# Editing a minibinder against a DUF2783 protein

The target is a DUF2783 domain-containing protein from the Rhizobium/Agrobacterium group.

Target sequence: MANTSTHMDVLCAEDIDTLRLVFDQFCEAHQRARSDTDMEICANIMVRLYQSGERDLAALTTACENALRRDIAIGA

Starting 72-residue minibinder: PSKKDQILAIAKEGAKKLDPRNQKIFEEKIKALEKSESPEAEDKAFSLAVIMGGMLSEKDARETLKKVQAVV

Predicted starting complex, target first:
């Protein structure tokens, strides 16, 4: 079991389960499974925010929605 | 092989590109899903692969996720 003091670098099994659920809900809400780049960006953002201490699932979702708008413009 | 098993095989190959601690965590979760007969196991396998991709380089994540998306 990981100690609680170093969440920034290593996700524990519970963190991975939480991120998976948030990602599943996001995909369903946005029907974005068809876009590999969009999903890579969302996963990267969720993981990085979670590693930085963000635990509010709505905040993770909002950050991904904002990034999708910006990343679609960037990836185009 | 089932879609679950194909997704898990792709995830296992991708996990080799993680640091050893994360690789072990993901491999343990992959092994548990390989044994699972739950109807949710395929969805869990997909989401596990995507979250793992967030811990990979952008290039490795793209490669892994394209393969996973092609299975489902």
């Amino acid at each position: 079991m990981a100690n609680t003091s170093t969440h920034m670098d290593v996700l524990c099994a519970e963190d991975i389960d939480t991120l998976r659920l948030v990602f599943d809900q996001f995909c369903e809400a946005h029907q974005r499974a068809r876009s590999d780049t969009d999903m890579e960006i969302c996963a990267n953002i969720m993981v990085r925010l979670y590693q930085s201490g963000e635990r509010d699932l709505a905040a993770l979702t909002t950050a991904c929605e904002n990034a999708l708008r910006r990343d679609i413009a960037i990836g185009a | 092989p089932s879609k679950k098993d194909q997704i898990l095989a792709i995830a296992k190959e991708g996990a080799k590109k993680l640091d050893p601690r994360n690789q072990k965590i993901f491999e343990e979760k992959i092994k548990a899903l390989e044994k699972s007969e739950s109807p949710e196991a395929e969805d869990k396998a997909f989401s596990l692969a995507v979250i793992m991709g967030g811990m990979l380089s952008e290039k490795d994540a793209r490669e892994t996720l394209k393969k996973v998306q092609a299975v489902v």

The target's site is mostly helical, mixing nonpolar residues (Ile16, Leu19, Phe23, Val47) with charged ones (Asp17, Arg20, Asp24, Glu40). Its loops contribute Val10 to Cys12, Arg34 and Ser35.

Every structure and effect described here comes from a computed model of the complex, not from measurement. Each mutant is built on and compared with the template, the best design so far. Residues are the binder's unless assigned to the target.

## Arg62Lys

Q: Is Arg62Lys predicted to give a stronger binder, a weaker binder, or no change?

A: Weaker, so the starting design remains the template. Arg62, in helix 4, only grazes target Glu40, and the mutant cannot be placed reliably. Since lysine keeps the charge, so faint a contact does not explain the loss.

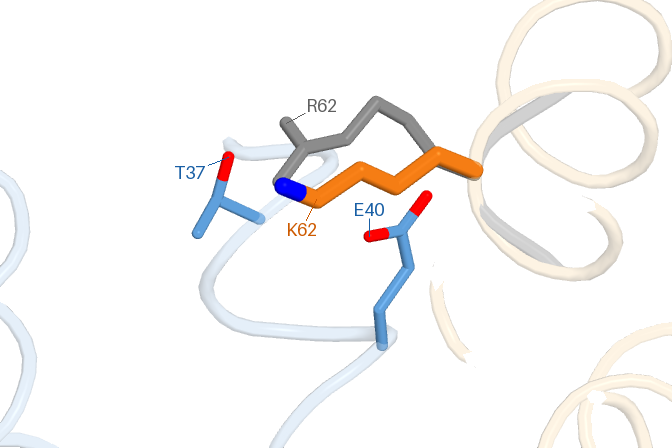
Arg62Lys laid onto the earlier pose, with the old side chain gray, the new one orange, and target Thr37 and Glu40 blue. Dashes in these pictures mark polar contacts in a single prediction; some don't hold up in repeat predictions, and the text doesn't count them.

## Met55Leu + Gln69Arg

Q: Where does Met55Leu + Gln69Arg stand against the template in predicted binding?

A: Far ahead, and both edits are kept. In helix 4, Gln69 merely brushes target Asp36, whereas arginine rests against target Ser35 and forms a salt bridge with target Glu40. In helix 3, Leu55 retains methionine's contact with target Val47 but leaves target Leu11. The charge pair plausibly helps, though neither edit is tested alone.

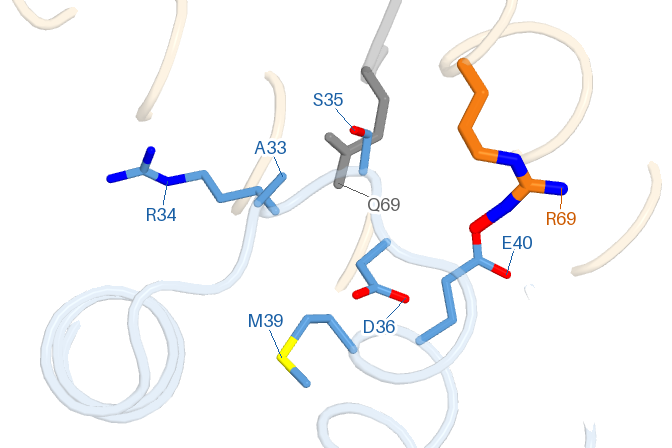
Gln69Arg near target Arg34, Ser35, Asp36 and Glu40.

## Ala11Met

Q: Would Ala11Met help or hurt the modelled interaction?

A: Help, and it joins the template. Neither side chain at this helix 1 position touches the target consistently, so the contacts offer no explanation. An effect on the binder's own fold is possible.

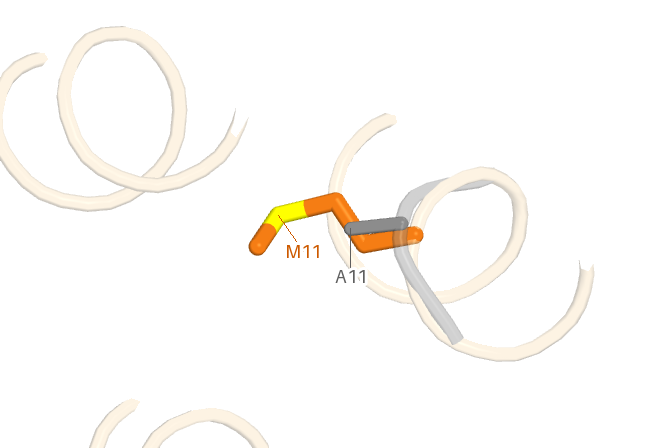
Ala11Met, with no target residue close enough to draw.

## Arg21Ile + Ile51Asp

Q: Does Arg21Ile + Ile51Asp improve predicted binding?

A: No, it is a large regression, with no dependable pose. In the template, Arg21 of helix 2 lies against target Val10 and hydrogen-bonds to the backbone of target Leu11. Ile51, in helix 3, nestles among target Leu19, Arg20 and Phe23. Burying a carboxylate in that largely nonpolar patch is probably costly, but this mutant cannot separate the edits.

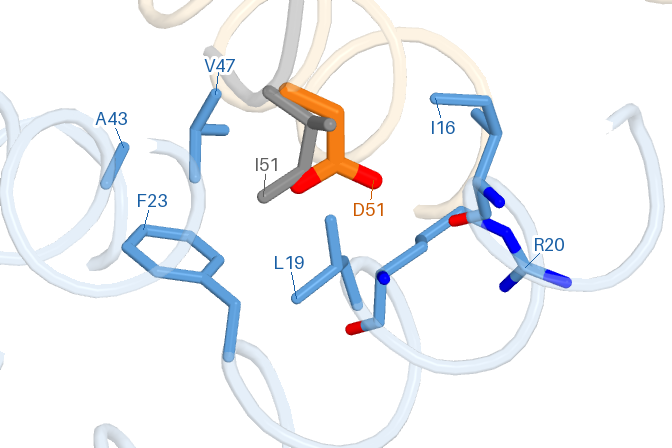
Ile51Asp laid onto the earlier pose, among target Ile16, Leu19, Arg20 and Phe23.

## Asn22Met

Q: Which prediction fits Asn22Met: stronger, weaker or unchanged binding?

A: About unchanged, so the template stays. Asn22, in helix 2, skims target Leu11. Methionine settles against target Leu11 and Ile16, while Arg69 loses contact with target Ser35. The added nonpolar contact brings no net gain.

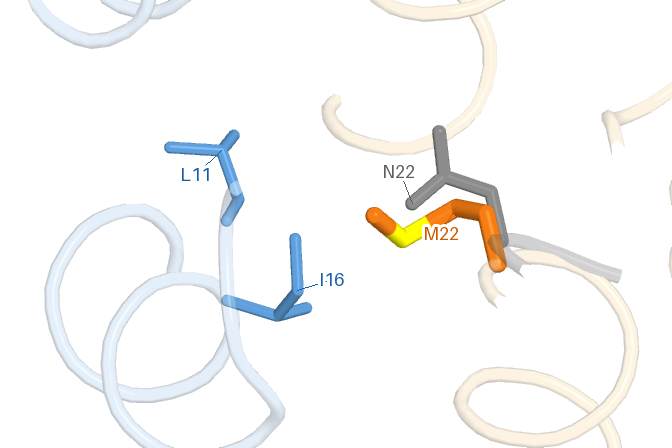
Asn22Met beside target Leu11 and Ile16.

## Arg69Ser

Q: How does Arg69Ser compare with the template in computed binding?

A: Far behind. Serine touches target Asp36 but gives up arginine's contacts with target Ser35 and Thr37 and its salt bridge to target Glu40. Asp43, Phe46 and Ser47 also lose contacts with the target's Arg34 and Ser35 loop. Arg62 now pairs with target Glu40 and Val50 meets target Met39, without making up the loss. Arginine's reach and charge seem to secure this end of the interface.

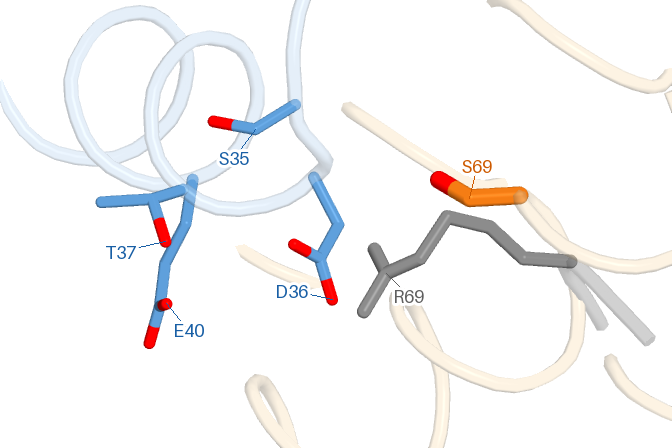
Arg69Ser near target Ser35, Asp36, Thr37 and Glu40.

## Phe46Gln

Q: Is Phe46Gln expected to help or hurt binding?

A: Help, and it is carried forward. Phe46, in helix 3, leans on target Arg34 and Ser35. Glutamine keeps only the arginine contact, and Val50 gains one with target Glu40. A flexible polar side chain may suit this polar loop better than an aromatic ring.

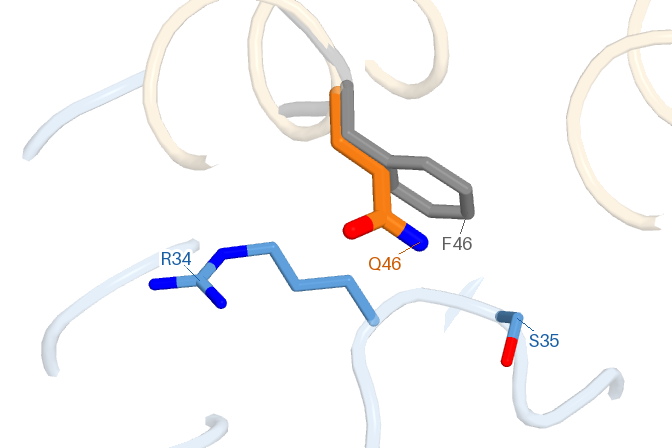
Phe46Gln beside target Arg34 and Ser35.

## Leu55Tyr + Arg69Asn

Q: Is Leu55Tyr + Arg69Asn an improvement in modelled binding?

A: No, a large step back. Tyrosine adds target Leu11, Ile16 and Gln51 to leucine's contact with target Val47. Asn69 stays against target Ser35 but trades the salt bridge to target Glu40 for a hydrogen bond. Arg21 loses its bond to target Leu11, and Leu48 leaves target Arg20. The lost charge echoes Arg69Ser, though tyrosine's bulk may contribute.

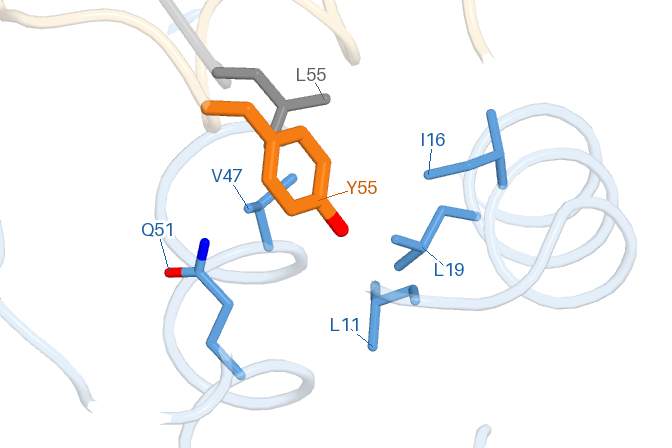
Leu55Tyr among target Leu11, Ile16, Val47 and Gln51.

## Arg21Met

Q: Does Arg21Met strengthen predicted binding, weaken it, or leave it alone?

A: It leaves it about the same, and Arg21 stays. Methionine still covers target Val10 but drops the hydrogen bond to target Leu11, while Ile51 picks up target Val47. That bond appears dispensable.

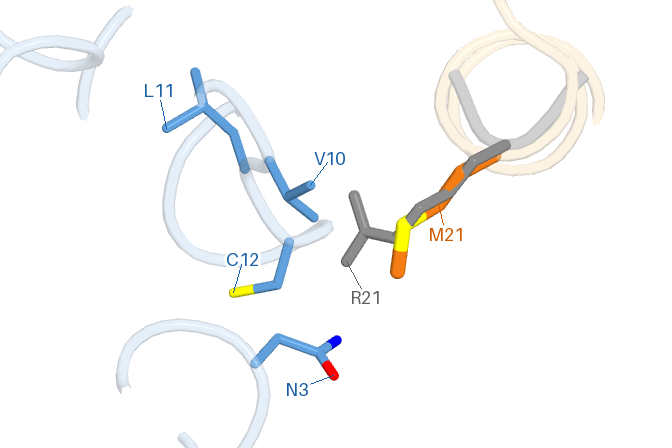
Arg21Met near target Asn3, Val10, Leu11 and Cys12.

## Lys29Met + Ser47Asp

Q: Where does the prediction place Lys29Met + Ser47Asp relative to the template?

A: Far behind. In helix 2, Met29 keeps lysine's packing against target Ala13 and Ile16, but loses the hydrogen bond to target Ala13's backbone and the salt bridge to target Asp17. In helix 3, Ser47 hydrogen-bonds to target Asp24 and Arg34. Aspartate instead forms salt bridges with target Arg20 and Arg34 while bringing negative charge close to target Asp24. Arg21's bond to target Leu11 also goes. The missing lysine, the repulsion, or both could be responsible.

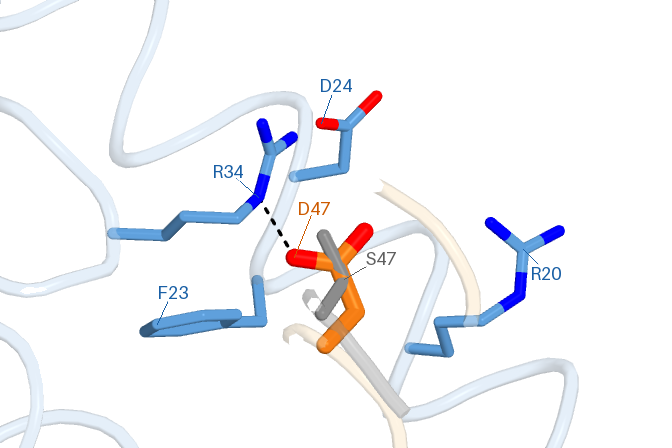
Ser47Asp among target Arg20, Phe23, Asp24 and Arg34.

## Ser47Ile + Val50Gln

Q: Would Ser47Ile + Val50Gln help or hurt the computed interaction?

A: Hurt, greatly, leaving no trustworthy pose. Isoleucine's side chain cannot make serine's hydrogen bonds, and glutamine puts a longer, polar group where Val50, a turn along helix 3, meets target Phe23 and Glu40. Either could spoil a close fit.

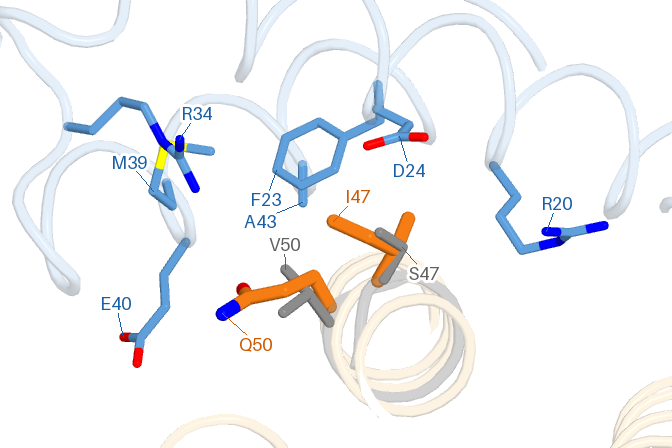
Ser47Ile + Val50Gln near target Arg20, Phe23, Asp24, Arg34 and Glu40.

## Gly54Leu

Q: Does Gly54Leu improve the expected binding?

A: No, it is far worse. Gly54, in helix 3, just reaches target Asn44 and Val47. With leucine the binder adopts a different pose, setting the side chain against target Leu19, Arg20, Phe23 and Ala43 and hydrogen-bonding its backbone to target Arg34. The original pose probably lacks room for it.

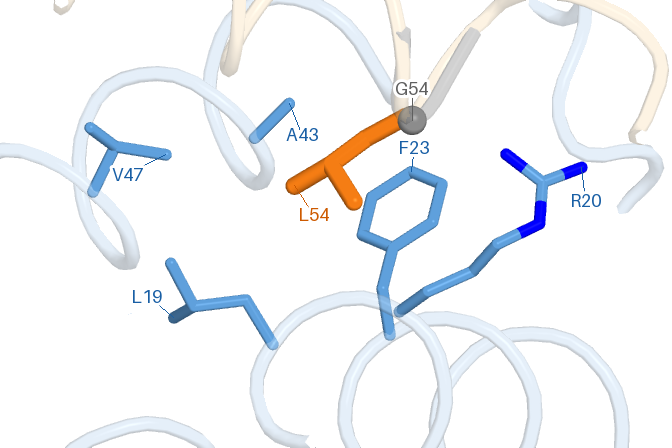
Gly54Leu, with the old binder laid onto the new pose, near target Leu19, Arg20, Phe23 and Ala43.

## Arg21Ile

Q: Is Arg21Ile alone predicted to bind more strongly, more weakly, or about equally?

A: About equally, and it is not kept. Isoleucine gives up arginine's contacts with target Val10 and Leu11, while Arg69 adds packing against target Glu40. This points to Ile51Asp as the likely problem in the earlier pair, although the template has since acquired Gln46.

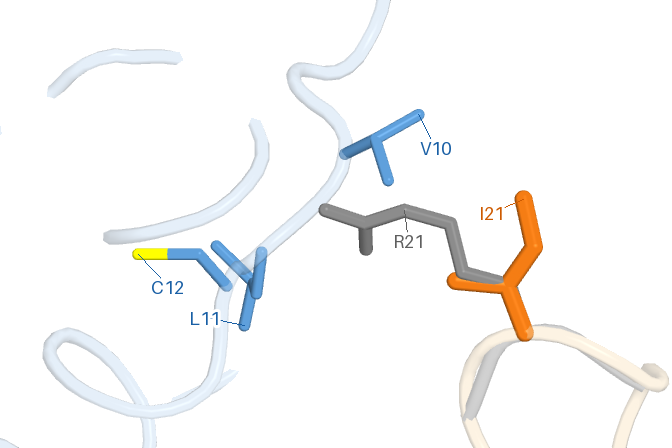
Arg21Ile near target Val10, Leu11 and Cys12.

## Lys44Tyr

Q: Where does Lys44Tyr stand in modelled binding?

A: Level with the template, which keeps Lys44. Both side chains at this helix 3 position lie along target Arg20. Tyrosine adds a hydrogen bond to that arginine, but Leu48 loses contact with it, so the changes may cancel.

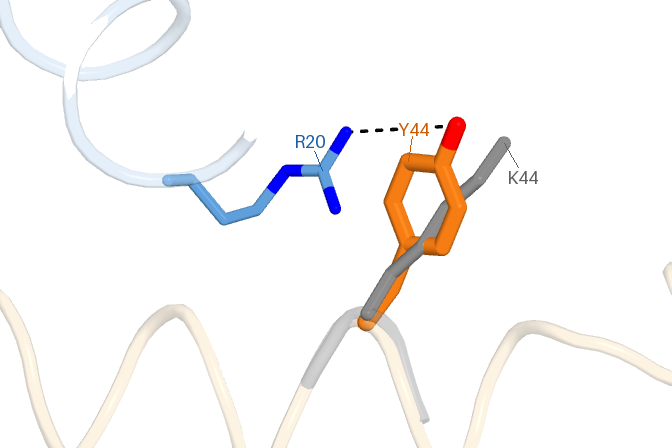
Lys44Tyr beside target Arg20.

## Asn22Ser

Q: Would Asn22Ser help or hurt predicted binding?

A: Neither, really, so Asn22 stays. Serine loses the faint contact with target Leu11, and Arg21's hydrogen bond to that residue disappears. Together with Asn22Met, this suggests that position 22 contributes little.

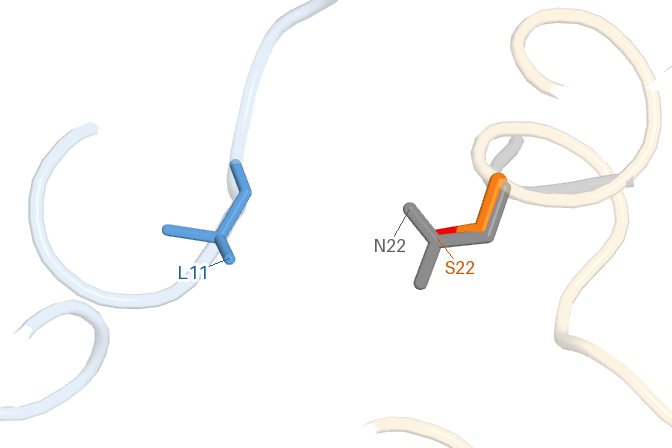
Asn22Ser near target Leu11.

## Ser47Gly + Arg69Met

Q: Does Ser47Gly + Arg69Met improve computed binding?

A: No, it falls sharply. Glycine lacks serine's hydrogen bonds and only skims target Arg20, Phe23 and Asp24. Methionine lies along target Arg34 to Asp36 but cannot form a salt bridge with target Glu40, which Val50 also leaves. New contacts from Ile25 to target Ile16 and Leu55 to target Leu11 do not compensate. Both edits remove polar links, and their shares are unknown.

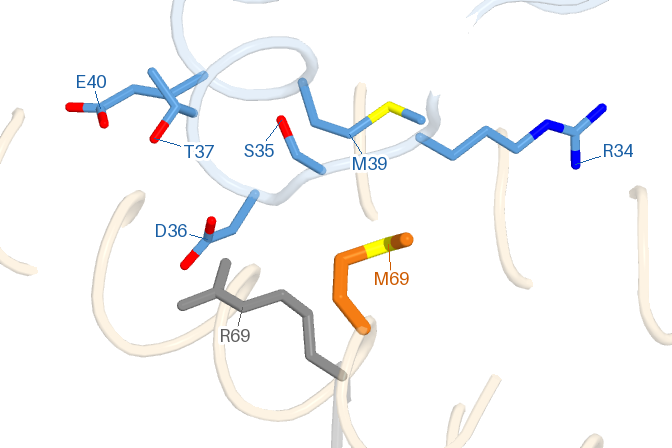
Arg69Met near target Arg34, Ser35, Asp36 and Glu40.

## Arg21Leu

Q: Should Arg21Leu be classed as stronger, weaker or unchanged in predicted binding?

A: Essentially unchanged, so the template stands. Leucine hardly reaches target Val10 and makes no hydrogen bond to target Leu11. As with methionine and isoleucine, losing arginine here seems to cost little.

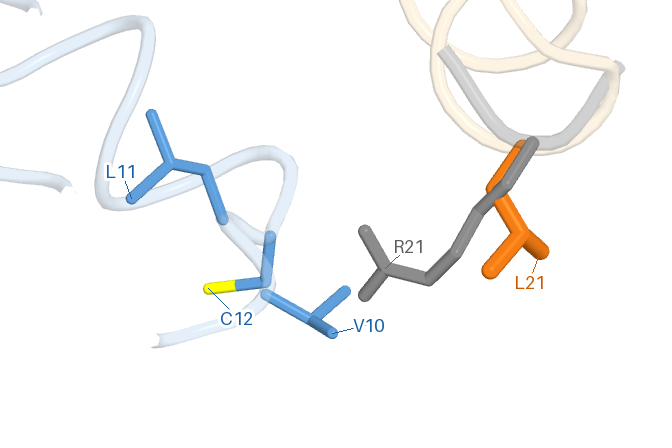
Arg21Leu near target Val10, Leu11 and Cys12.

## Gly54Ser

Q: Is Gly54Ser ahead of, behind or level with the template in expected binding?

A: Level, so Gly54 stays. Where glycine makes only glancing contact, serine meets target Val47, hydrogen-bonds to target Asn44's backbone, and bonds through its own backbone to target Arg48. Ile51 gains target Ile16 and Val47, but Leu55 loses target Val47 and Asp43 nears the like charge of target Glu28. A small side chain apparently fits, with gains and losses roughly balanced.

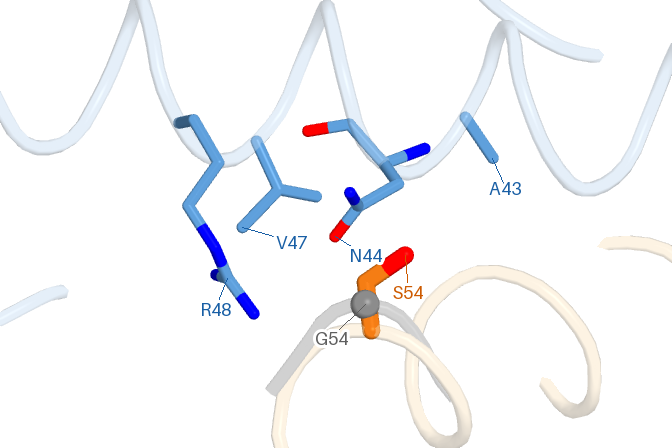
Gly54Ser near target Ala43, Asn44, Val47 and Arg48.

## Ala11Met + Phe46Gln + Met55Leu + Gln69Arg

The best design of the series carries these edits. It is predicted to bind far better than the start, with a confidently modelled interface.

Final sequence: PSKKDQILAIMKEGAKKLDPRNQKIFEEKIKALEKSESPEAEDKAQSLAVIMGGLLSEKDARETLKKVRAVV

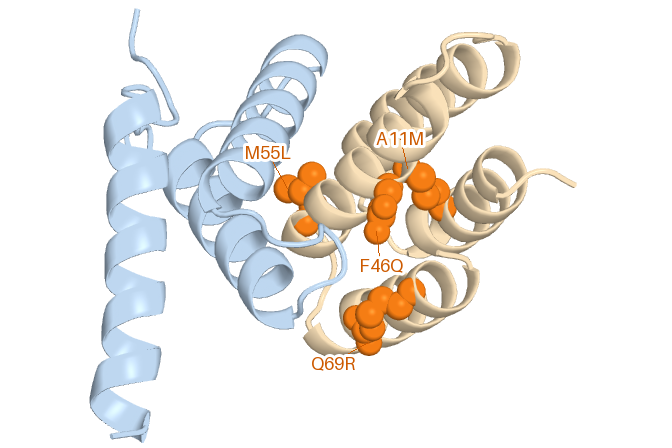
The whole final complex, with the target pale blue, the binder pale orange, and side chains that differ from the start as orange spheres.

## What this target wants

The predictions favor a nonpolar face on helix 3, with Val50, Ile51 and Leu55 covering target Leu19, Phe23 and Val47. Around it they favor matched polar partners. The clearest is a long, positive side chain at 69, reaching target Glu40. Lys29 pairs with target Asp17, and small, neutral Ser47 bonds to target Asp24 and Arg34, though these positions, like the nonpolar face, are edited only in combination.

The models prefer glutamine to phenylalanine at 46, and glycine or serine to leucine at 54. They also prefer Met11 and Arg62, for reasons the contacts do not reveal. Positions 21, 22 and 44 tolerate the single edits tried.

The predictions argue against bulk at 54 and losing arginine at 69 and, less directly, against an acid at 51 or replacing Ser47. Extra contacts alone do not ensure better predicted binding.